Design review: a nanobody against 4-hydroxy-3-polyprenylbenzoate decarboxylase

The starting design is a nanobody whose CDR loops rest on helices, a strand and loops of this Bacillota enzyme. All structures and binding effects here come from computer prediction, not laboratory measurement.

Target: MSKRIAVAVTGASGSIYALRTIQLLKEYGCEVYLVMSEAAIETVKLETCLDFARAVLSKVDGIFDNKDIGCSLASGSFQLDALLVIPCSVNTVGMLHSSLANTLIGRCAVVAQKEKRQIVLVPREMPMTALTLKQLYELSMLGMDICIASPGFYSKPATMNELIDHVVSKVLNILGIKNNLIPEWNRRFIE

Starting nanobody: EVQLLESGGGLVQPGGSLRLSCAASGRISFIVSMAWFRQAPGKERELVSEIDRFVGPRYADSVKGRFTISRDNSKNTLYLQMNSLKPEDTAVYYCNARVWVGVESANYWGQGTLVTVSS

Folding the sequences together gives this model.
Amino acid sequence: MSKRIAVAVTGASGSIYALRTIQLLKEYGCEVYLVMSEAAIETVKLETCLDFARAVLSKVDGIFDNKDIGCSLASGSFQLDALLVIPCSVNTVGMLHSSLANTLIGRCAVVAQKEKRQIVLVPREMPMTALTLKQLYELSMLGMDICIASPGFYSKPATMNELIDHVVSKVLNILGIKNNLIPEWNRRFIE
Amino acid sequence: EVQLLESGGGLVQPGGSLRLSCAASGRISFIVSMAWFRQAPGKERELVSEIDRFVGPRYADSVKGRFTISRDNSKNTLYLQMNSLKPEDTAVYYCNARVWVGVESANYWGQGTLVTVSS
């Protein structure tokens, strides 16, 4: 089943996780509605192949201004299955924890909570303060899915792309999108 | 509605300078790219310079080193600094923007501003 997903990209390192996830969401037939913070735009410029970024973003189903809290994406009547925040910056964790809705990303999170839509946060930060950890715990207790961008190595990735896909595969799984990006551990040992 | 308002054209002597401006107004969600095109009498409209949100500026060979494109993201305003102007730079200069307005992606054009380089 295709899903309608609002993707919020914020200023933490890890823009490639956002771009790869958007690419795969589109490949799997999802609708993607994008909001980028100003910090995220700069992080994309610094961290990613810009031709790839342009190509991925050209395929989304809409792009909304983070300053436009009155746009259609902020309405409960705009039917969405999930809000994905990837990467999720520490500032965004604090904003969501305090229910600040002075940006479109914050407004979308409040709407998603009211409408009982899935919210997936992909934090990327190291090390973390005790306050950030407390905030993430409390957001998790409120029902948000916390998927920290901490790839594993048990698949023995040979390339950076395989390592990135470890995180992205988990994000897709949490969103309920079946994928074969990373072989299951048991499939490496033939029966 | 999205509108592009150009200014800064005029008459200038060879070797002189002009600065063109293009202000984008309306409910724009995201500017993909902005560009300057020009059209001289009897010629086709040609790209002069383009600035993409992610990829750095690019220039037509005929203007490299003389023209500088820049954008003020806070004002959604595009600039073209034109130095060492030559009579062959005489043209109507058009602003172009590829933008998103929510779920719609479209190209917009300004009405043009005339640049005349002559003695």

Numbering is sequential along each chain, without an antibody scheme. In CDR1, Arg27 pairs with target Asp68 and hydrogen-bonds to the Gly70 backbone. Binder Ser29 bonds to the backbone of target Ile63 and touches Phe64, while binder Phe30 leans on Ile63. In CDR2, Asp52 pairs with target Arg54, Arg53 touches target Ile41, and Phe54 and Val55 cover the helical patch around target Leu50. In CDR3, Trp100 lies along target Val60 to Ile63, Gly102 bonds backbone to backbone with Ile63, and Val103 meets target Tyr33 and Phe64.

Each candidate mutates the incumbent, the best design so far, and is compared with it.

Candidate 1. After S29Y and F54L, the binder is predicted to lose much of its affinity. No reliable pose emerges. Tyrosine may crowd the place where serine bonds to target Ile63, and leucine offers less surface to target Val44, Lys45, Leu50 and Leu57.

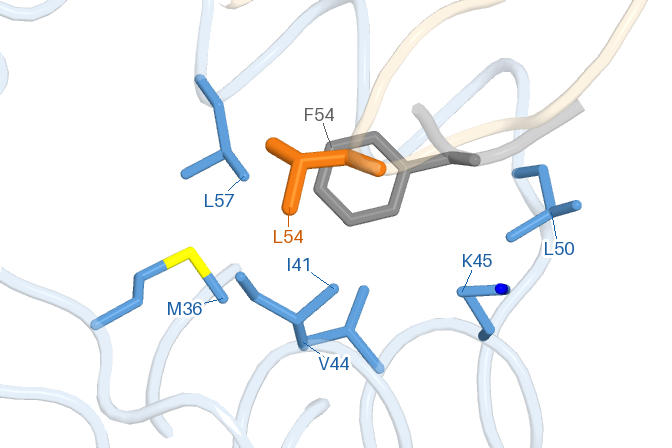
F54L near target Val44, Leu50 and Leu57, with the old side chain gray, the new one orange and target residues blue. Throughout, dashed lines are the polar contacts of just the one model drawn; the text goes by what most predictions agree on, which may be fewer bonds.

Candidate 2. Introduced together, S29N and F54K are a large predicted setback for binding. The model cannot place this binder with confidence. Lysine would bring positive charge to a largely hydrophobic patch flanked by target Lys45 and Arg54, though asparagine may also disturb the Ile63 bond.

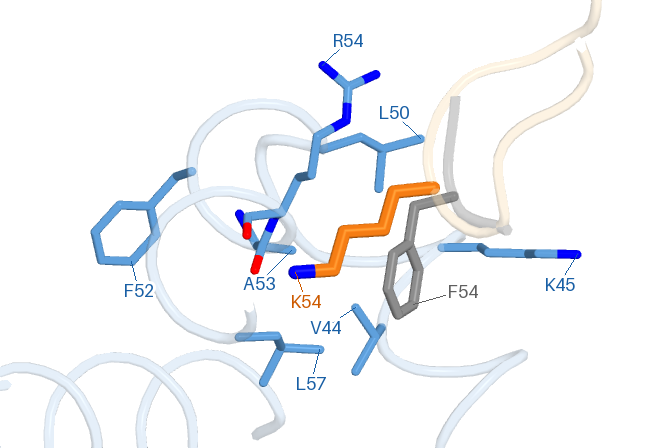
F54K laid onto the earlier pose, near target Lys45, Leu50 and Arg54.

Candidate 3. Owing to R53Y, F54Y and W100E, the complex is expected to weaken sharply. Its arrangement becomes uncertain. Glutamate replaces a broad ring with negative charge near target Asp61, a plausible cost that cannot be separated from the tyrosines' effects on the helical patch.

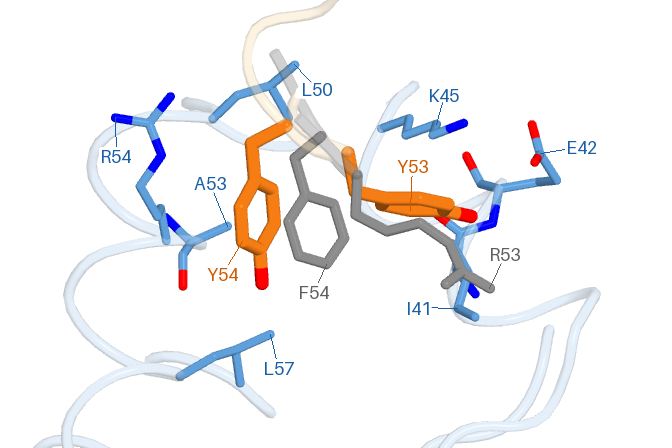
F54Y and R53Y laid onto the earlier pose, near target Ile41, Lys45 and Leu50.

Candidate 4. Once R27L and F30L are introduced, the modelled interaction weakens greatly. No dependable placement remains. Leucine cannot reproduce arginine's salt bridge to target Asp68, and at position 30 it probably covers less of target Ile63.

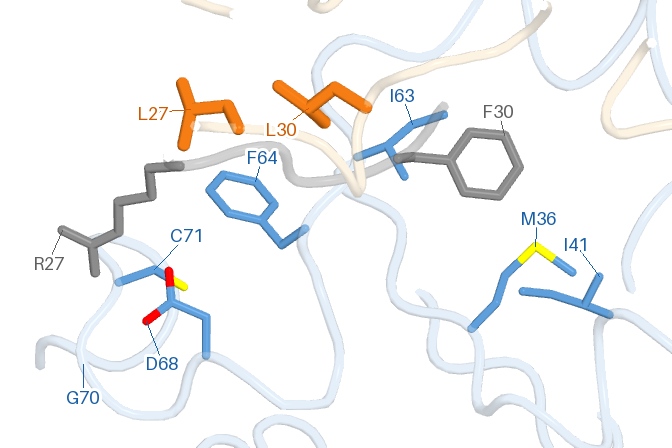
R27L and F30L laid onto the earlier pose, near target Ile63, Asp68 and Gly70.

Candidate 5. In the computational screen, S29L, D52E and W100Y are predicted to weaken binding severely. The pose is unresolved, although two mutations look conservative. Glutamate may overreach target Arg54, tyrosine spans less loop than tryptophan, and leucine lacks serine's hydroxyl.

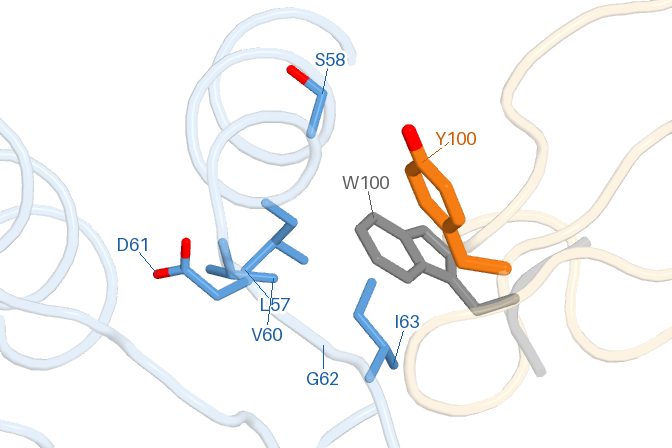
W100Y beside target Val60, Asp61, Gly62 and Ile63.

Candidate 6. After F30Y, F54L and G102L, the binder shows a large loss in predicted affinity. It has no trustworthy docking position. Sharing F54L with candidate 1 casts suspicion on losing that ring, but both other mutations alter residues touching target Ile63.

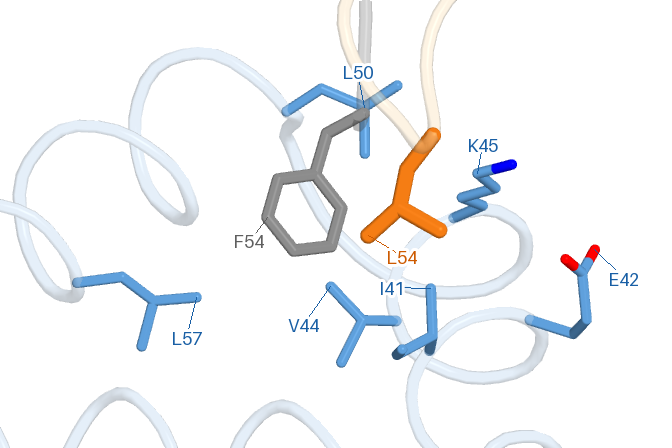
F54L laid onto the earlier pose, near target Ile41, Val44 and Leu50.

Candidate 7. Introduced into this binder, V55D and V103T are a predicted improvement. Asp55 keeps valine's contact with target Leu50 and adds a salt bridge to Arg54. Thr103, similar in shape to valine, still meets target Tyr33 and Phe64. The new charge pair is a likely explanation, though neither mutation is tested alone. Both carry forward in the new incumbent, where binder Arg53 also pairs with target Glu38 and binder Phe54 reaches Ile41.

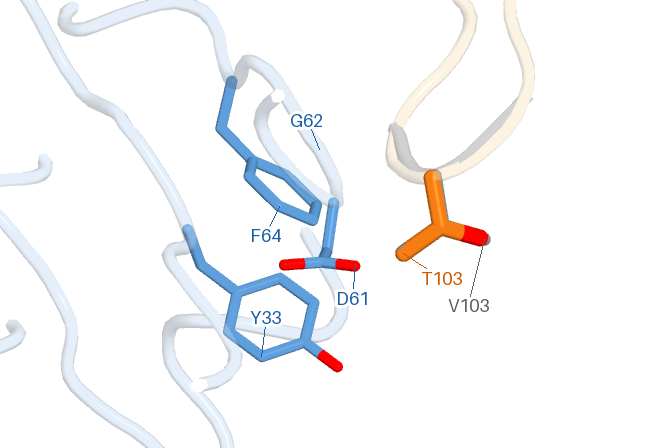
V103T beside target Tyr33 and Phe64.

Candidate 8. Owing to R53T, D55Y and G102L, the complex weakens in the prediction. Thr53 gives up the bridge to target Glu38 and only grazes Ile41 and Lys45. Tyr55 exchanges the bridge to target Arg54 for packing and hydrogen bonds to Asp51. Leu102 keeps the backbone bond and adds contact with target Phe64, while binder Phe54 loses Ile41. The lost charge pairs appear to outweigh the additions.

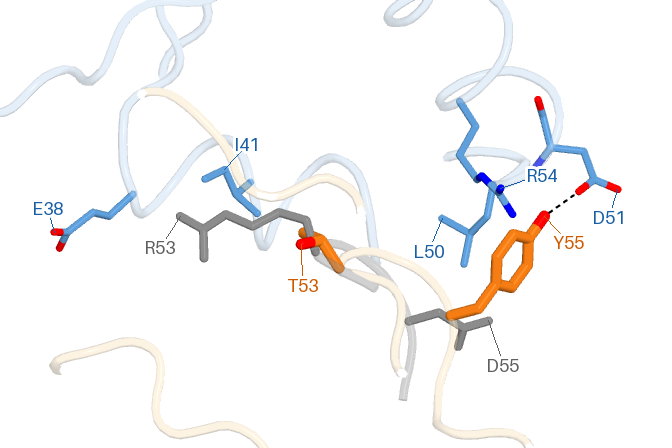
D55Y and R53T near target Glu38, Ile41, Asp51 and Arg54.

Candidate 9. Once R58K, V99L and S105N are introduced, the predicted interaction persists at about the same strength. None of these CDR2 and CDR3 positions touches the target consistently, before or after. Binder Thr103 loses contact with target Phe64 at little apparent cost. The incumbent stays.

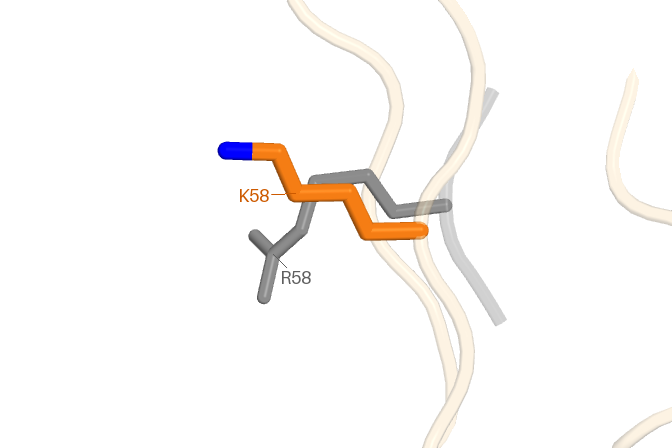
R58K, with no target residue close enough to draw.

Candidate 10. The screen predicts that D52R and R53P greatly weaken binding. It finds no convincing pose. Arg52 would face the like charge of target Arg54, while proline removes the bridge to Glu38 and may distort CDR2.

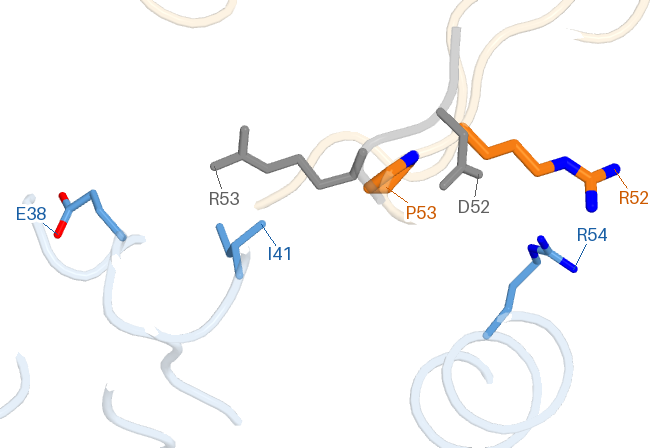
D52R and R53P near target Glu38, Ile41 and Arg54.

Candidate 11. After I28R, D52S and T103A, the binder is expected to show a steep loss in affinity. Its placement is uncertain. Serine cannot form a salt bridge with target Arg54, and alanine offers less to Tyr33 and Phe64. Any benefit from arginine near target Asp65, which Ile28 only brushes, is hidden.

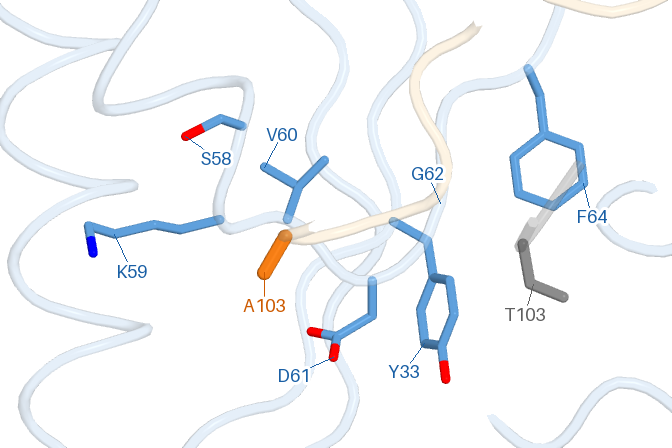
T103A laid onto the earlier pose, near target Tyr33 and Phe64.

Candidate 12. Together, F30L and F54V are a major setback for computed binding. The model settles on no clear pose. Both swap rings for smaller side chains, probably leaving target Ile63 and the helical patch poorly covered.

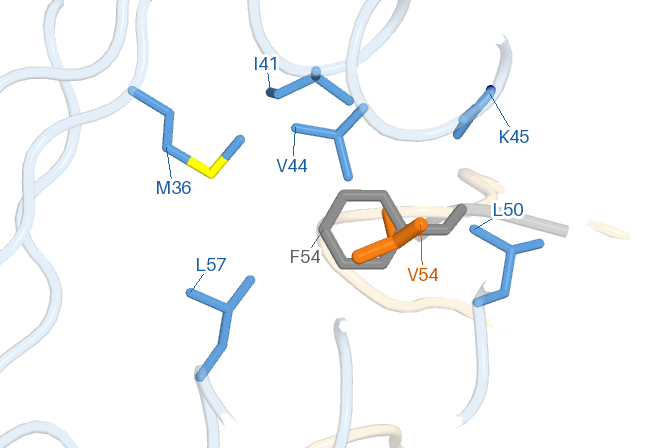
F54V near target Ile41, Val44, Leu50 and Leu57.

Candidate 13. Owing to P57I, V99L and S105N, the modelled complex strengthens. None of these positions makes lasting target contact, before or after. Binder Phe54 gains contact with target Arg54, and Asp55 leaves target Leu50 and Arg54 to pair with Lys45. Candidate 9 shares the last two mutations without a gain, which points tentatively to P57I: removing proline may let CDR2 settle differently. All three carry forward in the new incumbent.

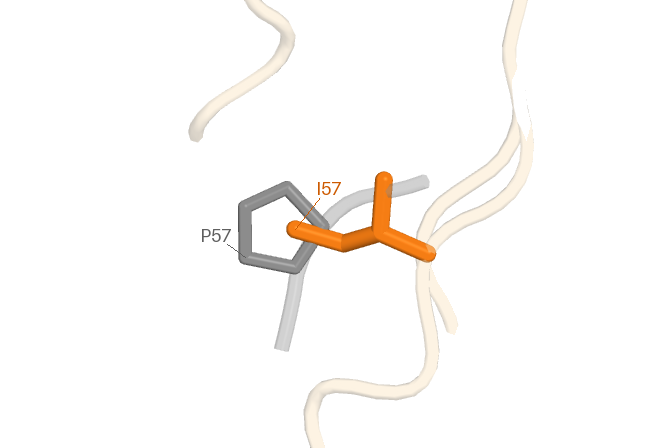
P57I, with no target residue close enough to draw.

Candidate 14. Once F54I and D55E are introduced, the predicted interaction weakens greatly. Ile54 retains only target Leu50 and Leu57, losing Ile41, Val44, Lys45 and Arg54. Glu55 trades target Lys45 for a bridge to Arg54 and contact with Leu50, but sits near negative Asp51. Binder Arg98 also approaches positive target Arg54. Reduced packing and repulsion probably both contribute.

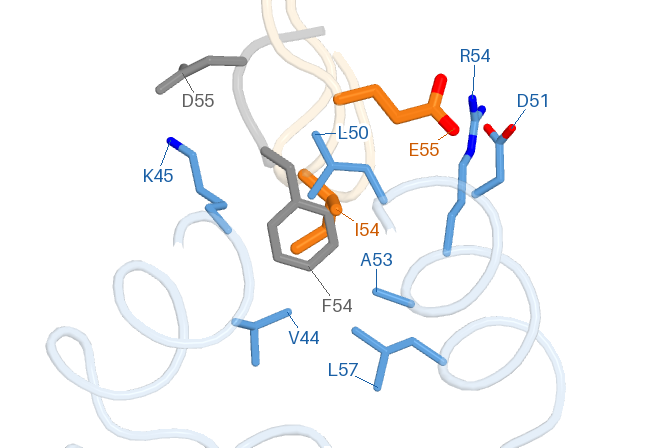
F54I and D55E near target Leu50, Asp51, Arg54 and Leu57.

Candidate 15. In the screen, W100F, G102D and T103V are predicted to weaken binding sharply. No credible pose results. Valine at 103 is compatible with the starting pose, so the likelier causes are the smaller ring at 100 or the added charge beside a target loop containing Asp61.

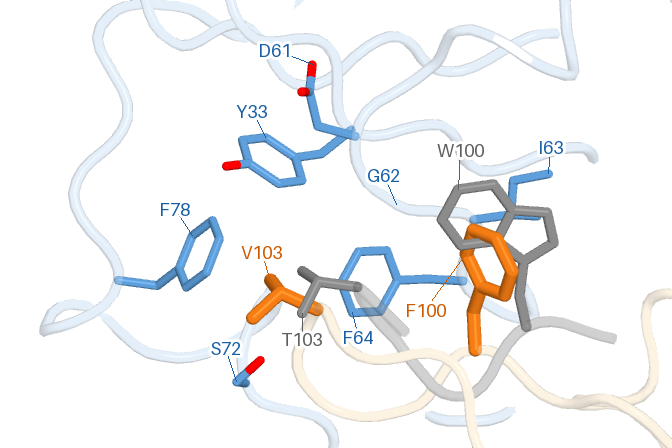
W100F and T103V near target Tyr33, Asp61, Ile63 and Phe64.

Candidate 16. After S29L, D52Y and T103S, the binder shows a large predicted loss in affinity. Its position cannot be assigned reliably. Tyrosine removes the charge facing target Arg54, leucine may disrupt the Ile63 bond, and serine offers Tyr33 less surface.

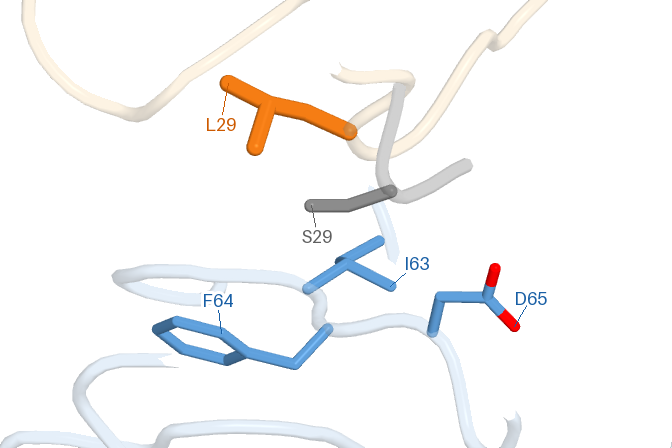
S29L laid onto the earlier pose, near target Ile63, Phe64 and Asp65.

The best design overall is candidate 13, carrying V55D, P57I, V99L, V103T and S105N. It is predicted to bind far better than the start, with a confidently modelled interface.

Final nanobody: EVQLLESGGGLVQPGGSLRLSCAASGRISFIVSMAWFRQAPGKERELVSEIDRFDGIRYADSVKGRFTISRDNSKNTLYLQMNSLKPEDTAVYYCNARLWVGTENANYWGQGTLVTVSS

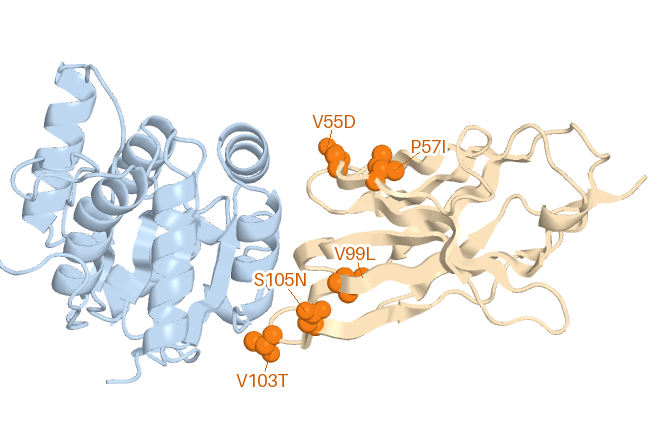
The final complex, with the target pale blue, the binder pale orange and side chains that differ from the start as orange spheres.

For this target, the predictions favor aromatic cover bordered by complementary charges, although no mutation is tested alone. Binder Phe54 covers the helical patch, Trp100 lies along target Val60 to Ile63, and Phe30 rests on Ile63. Every candidate replacing one of these rings fares far worse, even with another aromatic.

The favored charge pairs join binder Arg27 to target Asp68, binder Asp52 to target Arg54, binder Arg53 to target Glu38, and binder Asp55 to target Lys45. The predictions also favor a small serine at 29 and glycine at 102 for bonding to the Ile63 backbone, though leucine at 102 can keep that bond. Threonine at 103 suits target Tyr33, and isoleucine at binder position 57 may help indirectly. The changes to avoid, on this computed evidence, are shrinking the rings, enlarging Ser29, removing or lengthening the CDR2 aspartates, and placing like charges near target Asp51 or Arg54.